Mutating an antibody Fv against ADP-ribosyl-(dinitrogen reductase) hydrolase

The target was ADP-ribosyl-(dinitrogen reductase) hydrolase from Gammaproteobacteria, possibly a single domain of it: MLEITDKIREKLKNKHNVSENMVREAFANRQGCFLKDQREKHGTIPPTHWFVSETDNGIKLKVCFIHLDGVFYIKTAYRANLSEQRIYEKYGS

The starting Fv, with its heavy chain (HC) and light chain (LC) each numbered sequentially, was: VH: QVQLVQSGAEVKKPGSSVKVSCKASGGTLYNYLVSWVRQAPGQGLEWMGGIVQIVDKINYAQKFQGRVTITADESTSTAYMELSSLRSEDTAVYYCARTILIKLNPFSSRFSGMGIWGQGTTVTVSS VL: QSALTQPASVSASPGQSITISCTGTSSNIGGYNEVSWYQQHPGKAPKLLIFDVSKRPSGVSHRFSGSKSGNTASLTISGLQAEDEADYYCASRAGVFVWVFGTGTKVTVL

Every structure and outcome described here was predicted by computation, and none rests on a binding measurement.

Round 1 made the mutation HC F111R in CDR-H3, and the modelled interface deteriorated sharply. The phenylalanine had rested against target L68 while its backbone formed a hydrogen bond to target D69. With arginine, the Fv could not be placed reliably on the target. A flexible, charged side chain was probably a poor substitute for a ring beside leucine. The starting design remained the running best.

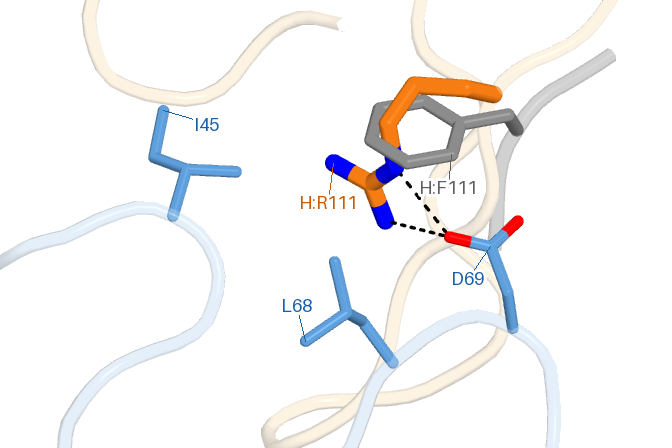
HC F111R is shown with target I45, L68 and D69, with the old side chain gray, the new one orange and target residues blue. Only one of the repeated predictions is pictured each time, with dashes for its possible hydrogen bonds; the text goes by what most predictions agree on, which may be fewer bonds.

Round 2 tried HC K57M in CDR-H2, which left the modelled interface about as good as before. The lysine's salt bridge to target E3 gave way to a methionine contact with target Y73, and HC I54 lost touch with target T44. The new nonpolar contact may have offset the lost charge pair, but the mutation was not kept.

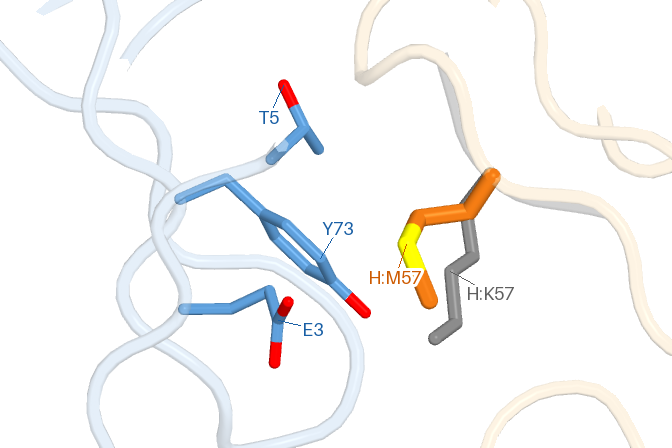
HC K57M is shown with target E3, T5 and Y73.

In round 3, the CDR-H3 mutations HC F107Y and S109P together made the modelled interface deteriorate. F107 had touched target F34, H49, H67 and F72; tyrosine kept the H49 contact and made a backbone hydrogen bond to H67. Proline at 109 retained the backbone bond with target D69 but lost the one with H67, as might be expected of a residue without an amide hydrogen. HC S108 also let go of target H67, and LC F97 of target L68. HC K103 newly reached target I45, but the pair was discarded, with neither mutation separately to blame.

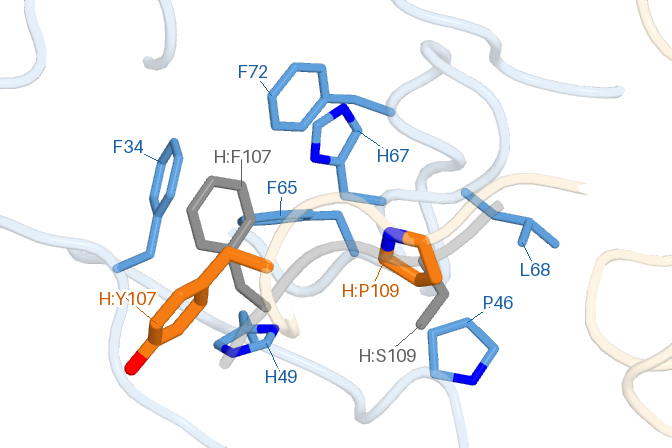
HC S109P and F107Y are shown with target F34, P46, H49, H67 and F72.

With HC F111Y in round 4, the modelled interface was essentially unchanged. Tyrosine preserved both the contact with target L68 and the backbone hydrogen bond to target D69. Set beside round 1, this suggested that the ring mattered and an added hydroxyl was merely tolerated. F111 stayed.

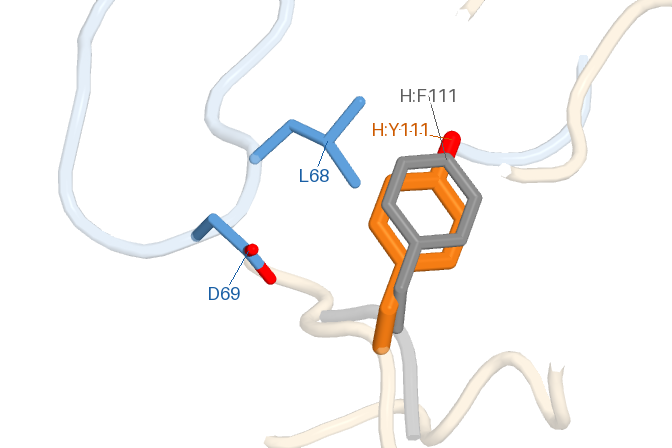
HC F111Y is shown with target L68 and D69.

Round 5 introduced HC L101R in CDR-H3, and the modelled interface deteriorated. Both residues lay against target I45, so the contacts alone did not explain the decline. One possibility is that the charged tip of arginine was unwelcome beside this nonpolar loop residue. Leucine was retained.

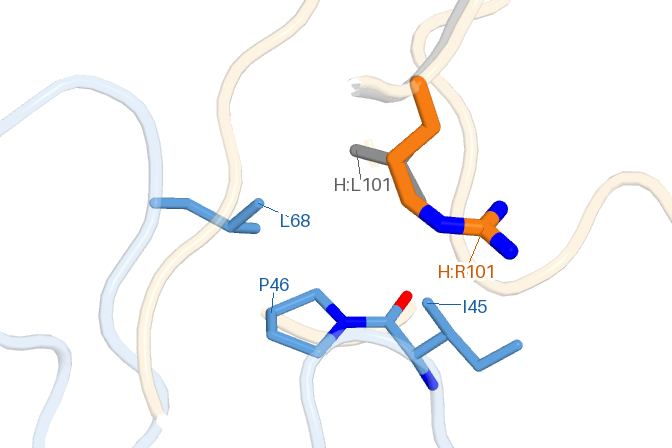
HC L101R is shown with target I45, P46 and L68.

HC N31R, in CDR-H1, followed in round 6 and also brought a deterioration in the modelled interface. Like asparagine, arginine touched target I45 and hydrogen-bonded to its backbone. It additionally reached target P46, while HC I54 lost its contact with target T44. The longer, charged side chain may have fitted less comfortably against this loop, and the starting design was still the running best.

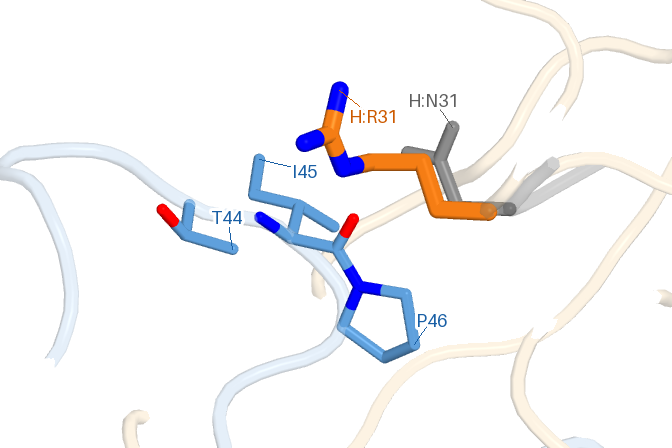
HC N31R is shown with target T44, I45 and P46.

Round 7 combined HC L101I and F107V, and the modelled interface improved. Isoleucine maintained the contact with target I45. Valine kept target F34 and H49 as neighbours, gave up H67 and F72, and picked up F65, a strand residue. A compact, branched side chain may have nestled among these rings more easily than phenylalanine, although the gain could not be assigned to either mutation alone. Both entered the running best.

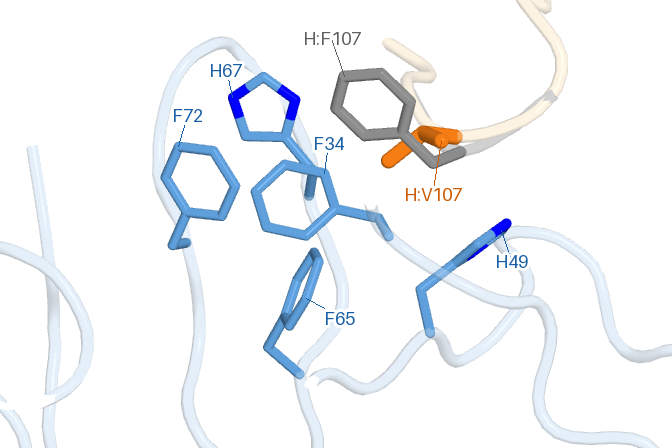
HC F107V is shown with target F34, H49, F65, H67 and F72.

The CDR-H3 mutation HC R110Y, in round 8, improved the modelled interface again. Arginine had lain against target D69 without forming a salt bridge, a role filled by LC R93. Tyrosine kept the D69 contact, and HC I101 now touched target P46 as well. The positive charge at 110 therefore seemed dispensable, and a rigid ring may have helped to settle the loop. Y110 was carried forward.

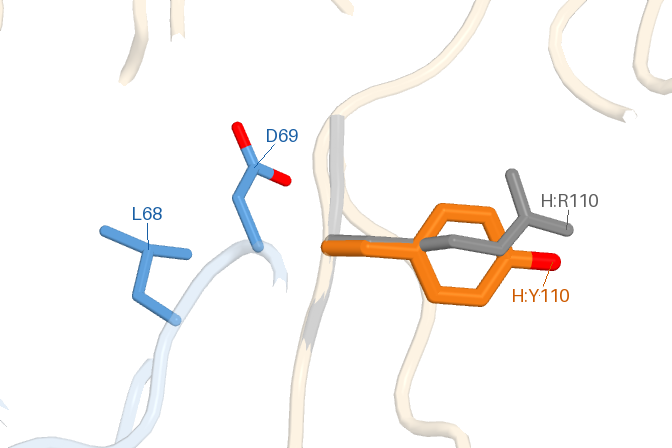
HC R110Y is shown with target L68 and D69.

Round 9 tested HC K103Q, also in CDR-H3, and the result was an improved modelled interface. Lysine had made no lasting contact with the target, whereas glutamine settled against target P47. A shorter, uncharged side chain plausibly lay more readily on the proline ring. The mutation joined I101, V107 and Y110 in the running best.

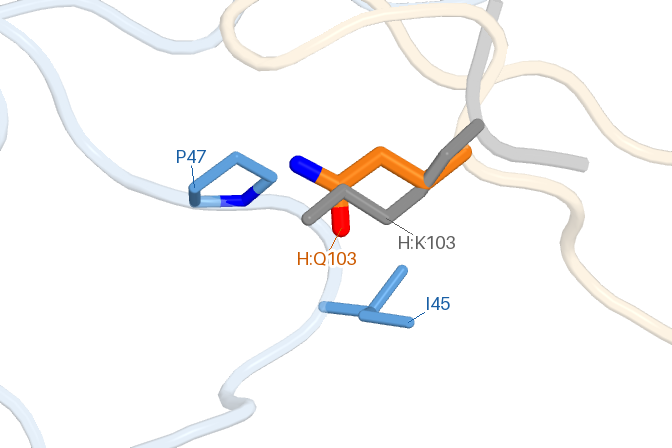
HC K103Q is shown with target I45 and P47.

When round 10 brought in HC S108H in CDR-H3, the modelled interface deteriorated. Serine had both touched target H67 and hydrogen-bonded to it. Histidine stayed in contact but lost the bond, which suggested that the small hydroxyl had a reach and direction that the ring could not reproduce. Serine was kept.

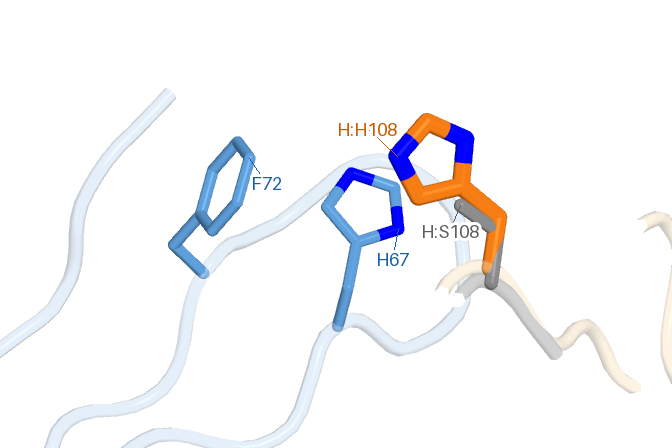
HC S108H is shown with target H67 and F72.

Round 11 paired HC P106G with S109Y in CDR-H3, and the modelled interface deteriorated. In the running best, P106 only grazed target P47 and H49; glycine made a backbone hydrogen bond to H49. Tyrosine at 109 kept the backbone bonds with target H67 and D69 and extended its contact from target P46 to I45 and P47, while HC I54 lost its contact with P46. The added contacts thus did not deliver a better design. Glycine may have loosened the loop, or tyrosine may have crowded it, and neither was adopted.

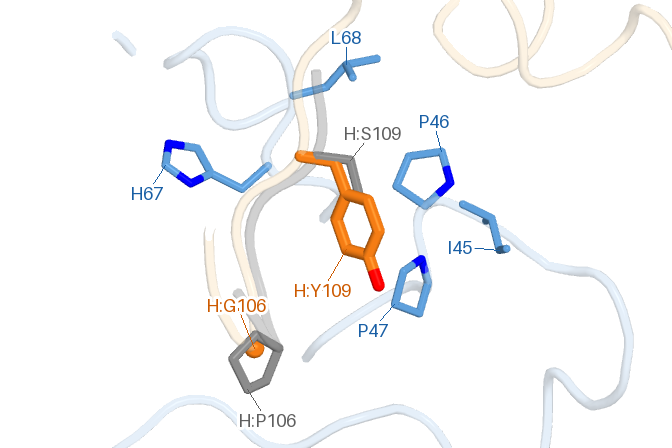
HC S109Y and P106G are shown with target I45, P46, P47, H67 and L68.

In round 12, HC F111G caused a large deterioration of the modelled interface. As with arginine, no dependable binding arrangement emerged. Glycine could in principle still offer the backbone hydrogen bond to target D69, but it had no side chain to cover target L68. Since tyrosine had been tolerated, the likeliest reading was that the ring anchored this part of CDR-H3. F111 remained.

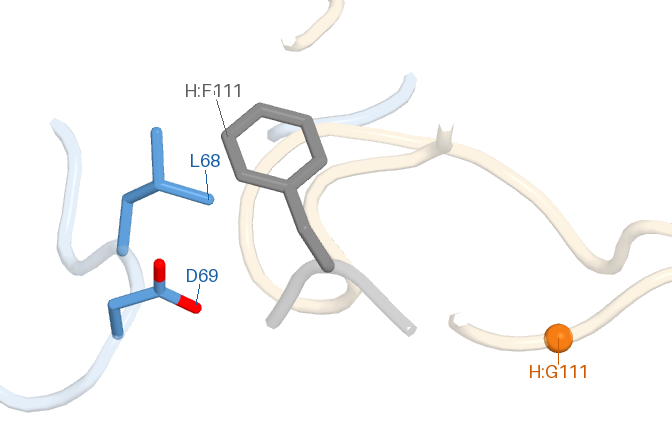
HC F111G, laid onto the earlier design's pose, is shown with target L68 and D69.

Round 13 made HC I101M and Q103M, and the modelled interface deteriorated. The methionines took over the existing contacts, with target I45 and P46 at 101 and target P47 at 103. However, HC I54 and S109 both lost touch with target P46. The flexible side chains may have disturbed the fit around that proline, though their separate effects were unknown. The running best was unchanged.

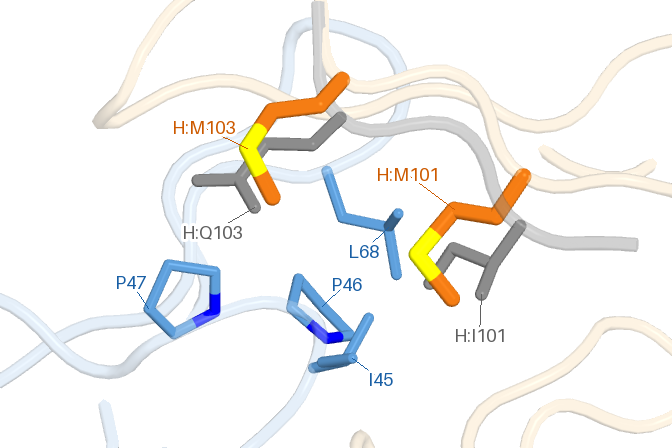
HC I101M and Q103M are shown with target I45, P46, P47 and L68.

HC N31S and P106I came together in round 14, and the modelled interface deteriorated severely. Serine lost the asparagine's hydrogen bond to the backbone of target I45 and only brushed I45 and P46. Isoleucine, like the proline before it, made slight contact with target P47 and H49, and HC I54 again lost target P46. Serine may have been too short to make the bond, and removing proline may have altered the shape of CDR-H3. Either could have contributed, and both were dropped.

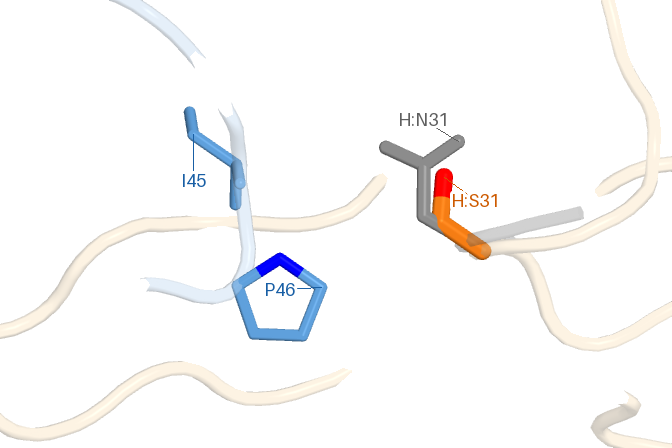
HC N31S is shown with target I45 and P46.

Round 15 tried HC S108G, under which the modelled interface deteriorated. Glycine lost the hydrogen bond to target H67 and scarcely reached that residue, although HC V107 gained a contact with it. Both a larger and a smaller replacement had now lost the bond and fared worse, pointing to the serine hydroxyl as the useful feature. S108 stayed.

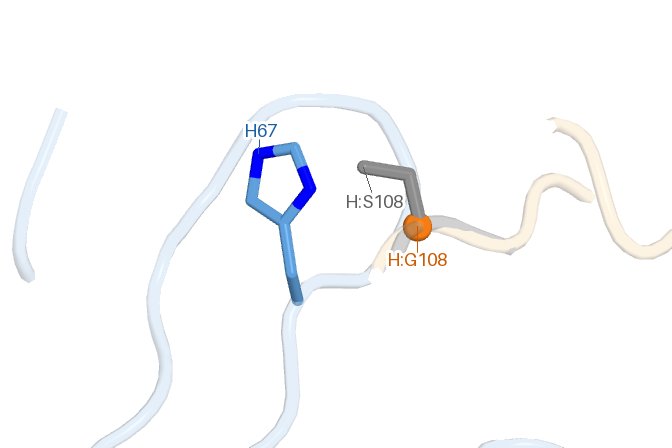
HC S108G is shown with target H67.

The best design overall was the one from round 9, carrying HC L101I, K103Q, F107V and R110Y. Its modelled interface was greatly improved over the start and was predicted with confidence. Its sequence was: VH: QVQLVQSGAEVKKPGSSVKVSCKASGGTLYNYLVSWVRQAPGQGLEWMGGIVQIVDKINYAQKFQGRVTITADESTSTAYMELSSLRSEDTAVYYCARTIIIQLNPVSSYFSGMGIWGQGTTVTVSS VL: QSALTQPASVSASPGQSITISCTGTSSNIGGYNEVSWYQQHPGKAPKLLIFDVSKRPSGVSHRFSGSKSGNTASLTISGLQAEDEADYYCASRAGVFVWVFGTGTKVTVL

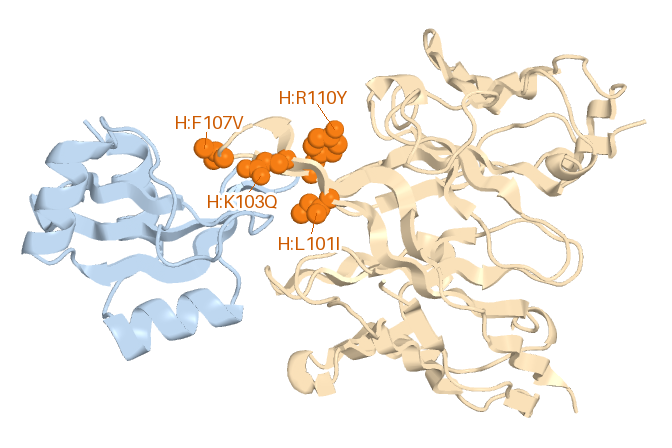
The whole final complex is shown with the target pale blue, the Fv pale orange and the side chains that differ from the start as orange spheres.

The predictions favored a binder that gripped target H67, L68 and D69 through CDR-H3. This called for an aromatic ring at HC 111 against target L68, a serine at HC 108 bonded to target H67, and backbone hydrogen bonds from HC 109 and 111. Tyrosine was preferred to arginine at HC 110, while LC R93 supplied the salt bridge to target D69. HC I54, HC V55 and LC F97, never mutated, added nonpolar cover around target I66, L68 and Y73.

Along the target loop from I45 to P47, the predictions favored uncharged side chains: asparagine at HC 31, isoleucine at HC 101 and glutamine at HC 103. Valine at HC 107, favored together with I101, sat among target F34, H49 and F65. HC 57 accepted either lysine or methionine. The mutations to avoid were arginine or glycine at HC 111, arginine at HC 31 or 101, and histidine or glycine at HC 108. Replacing HC P106 or S109, or putting methionine at HC 101 and 103, also looked unfavorable, though these were tested only in pairs.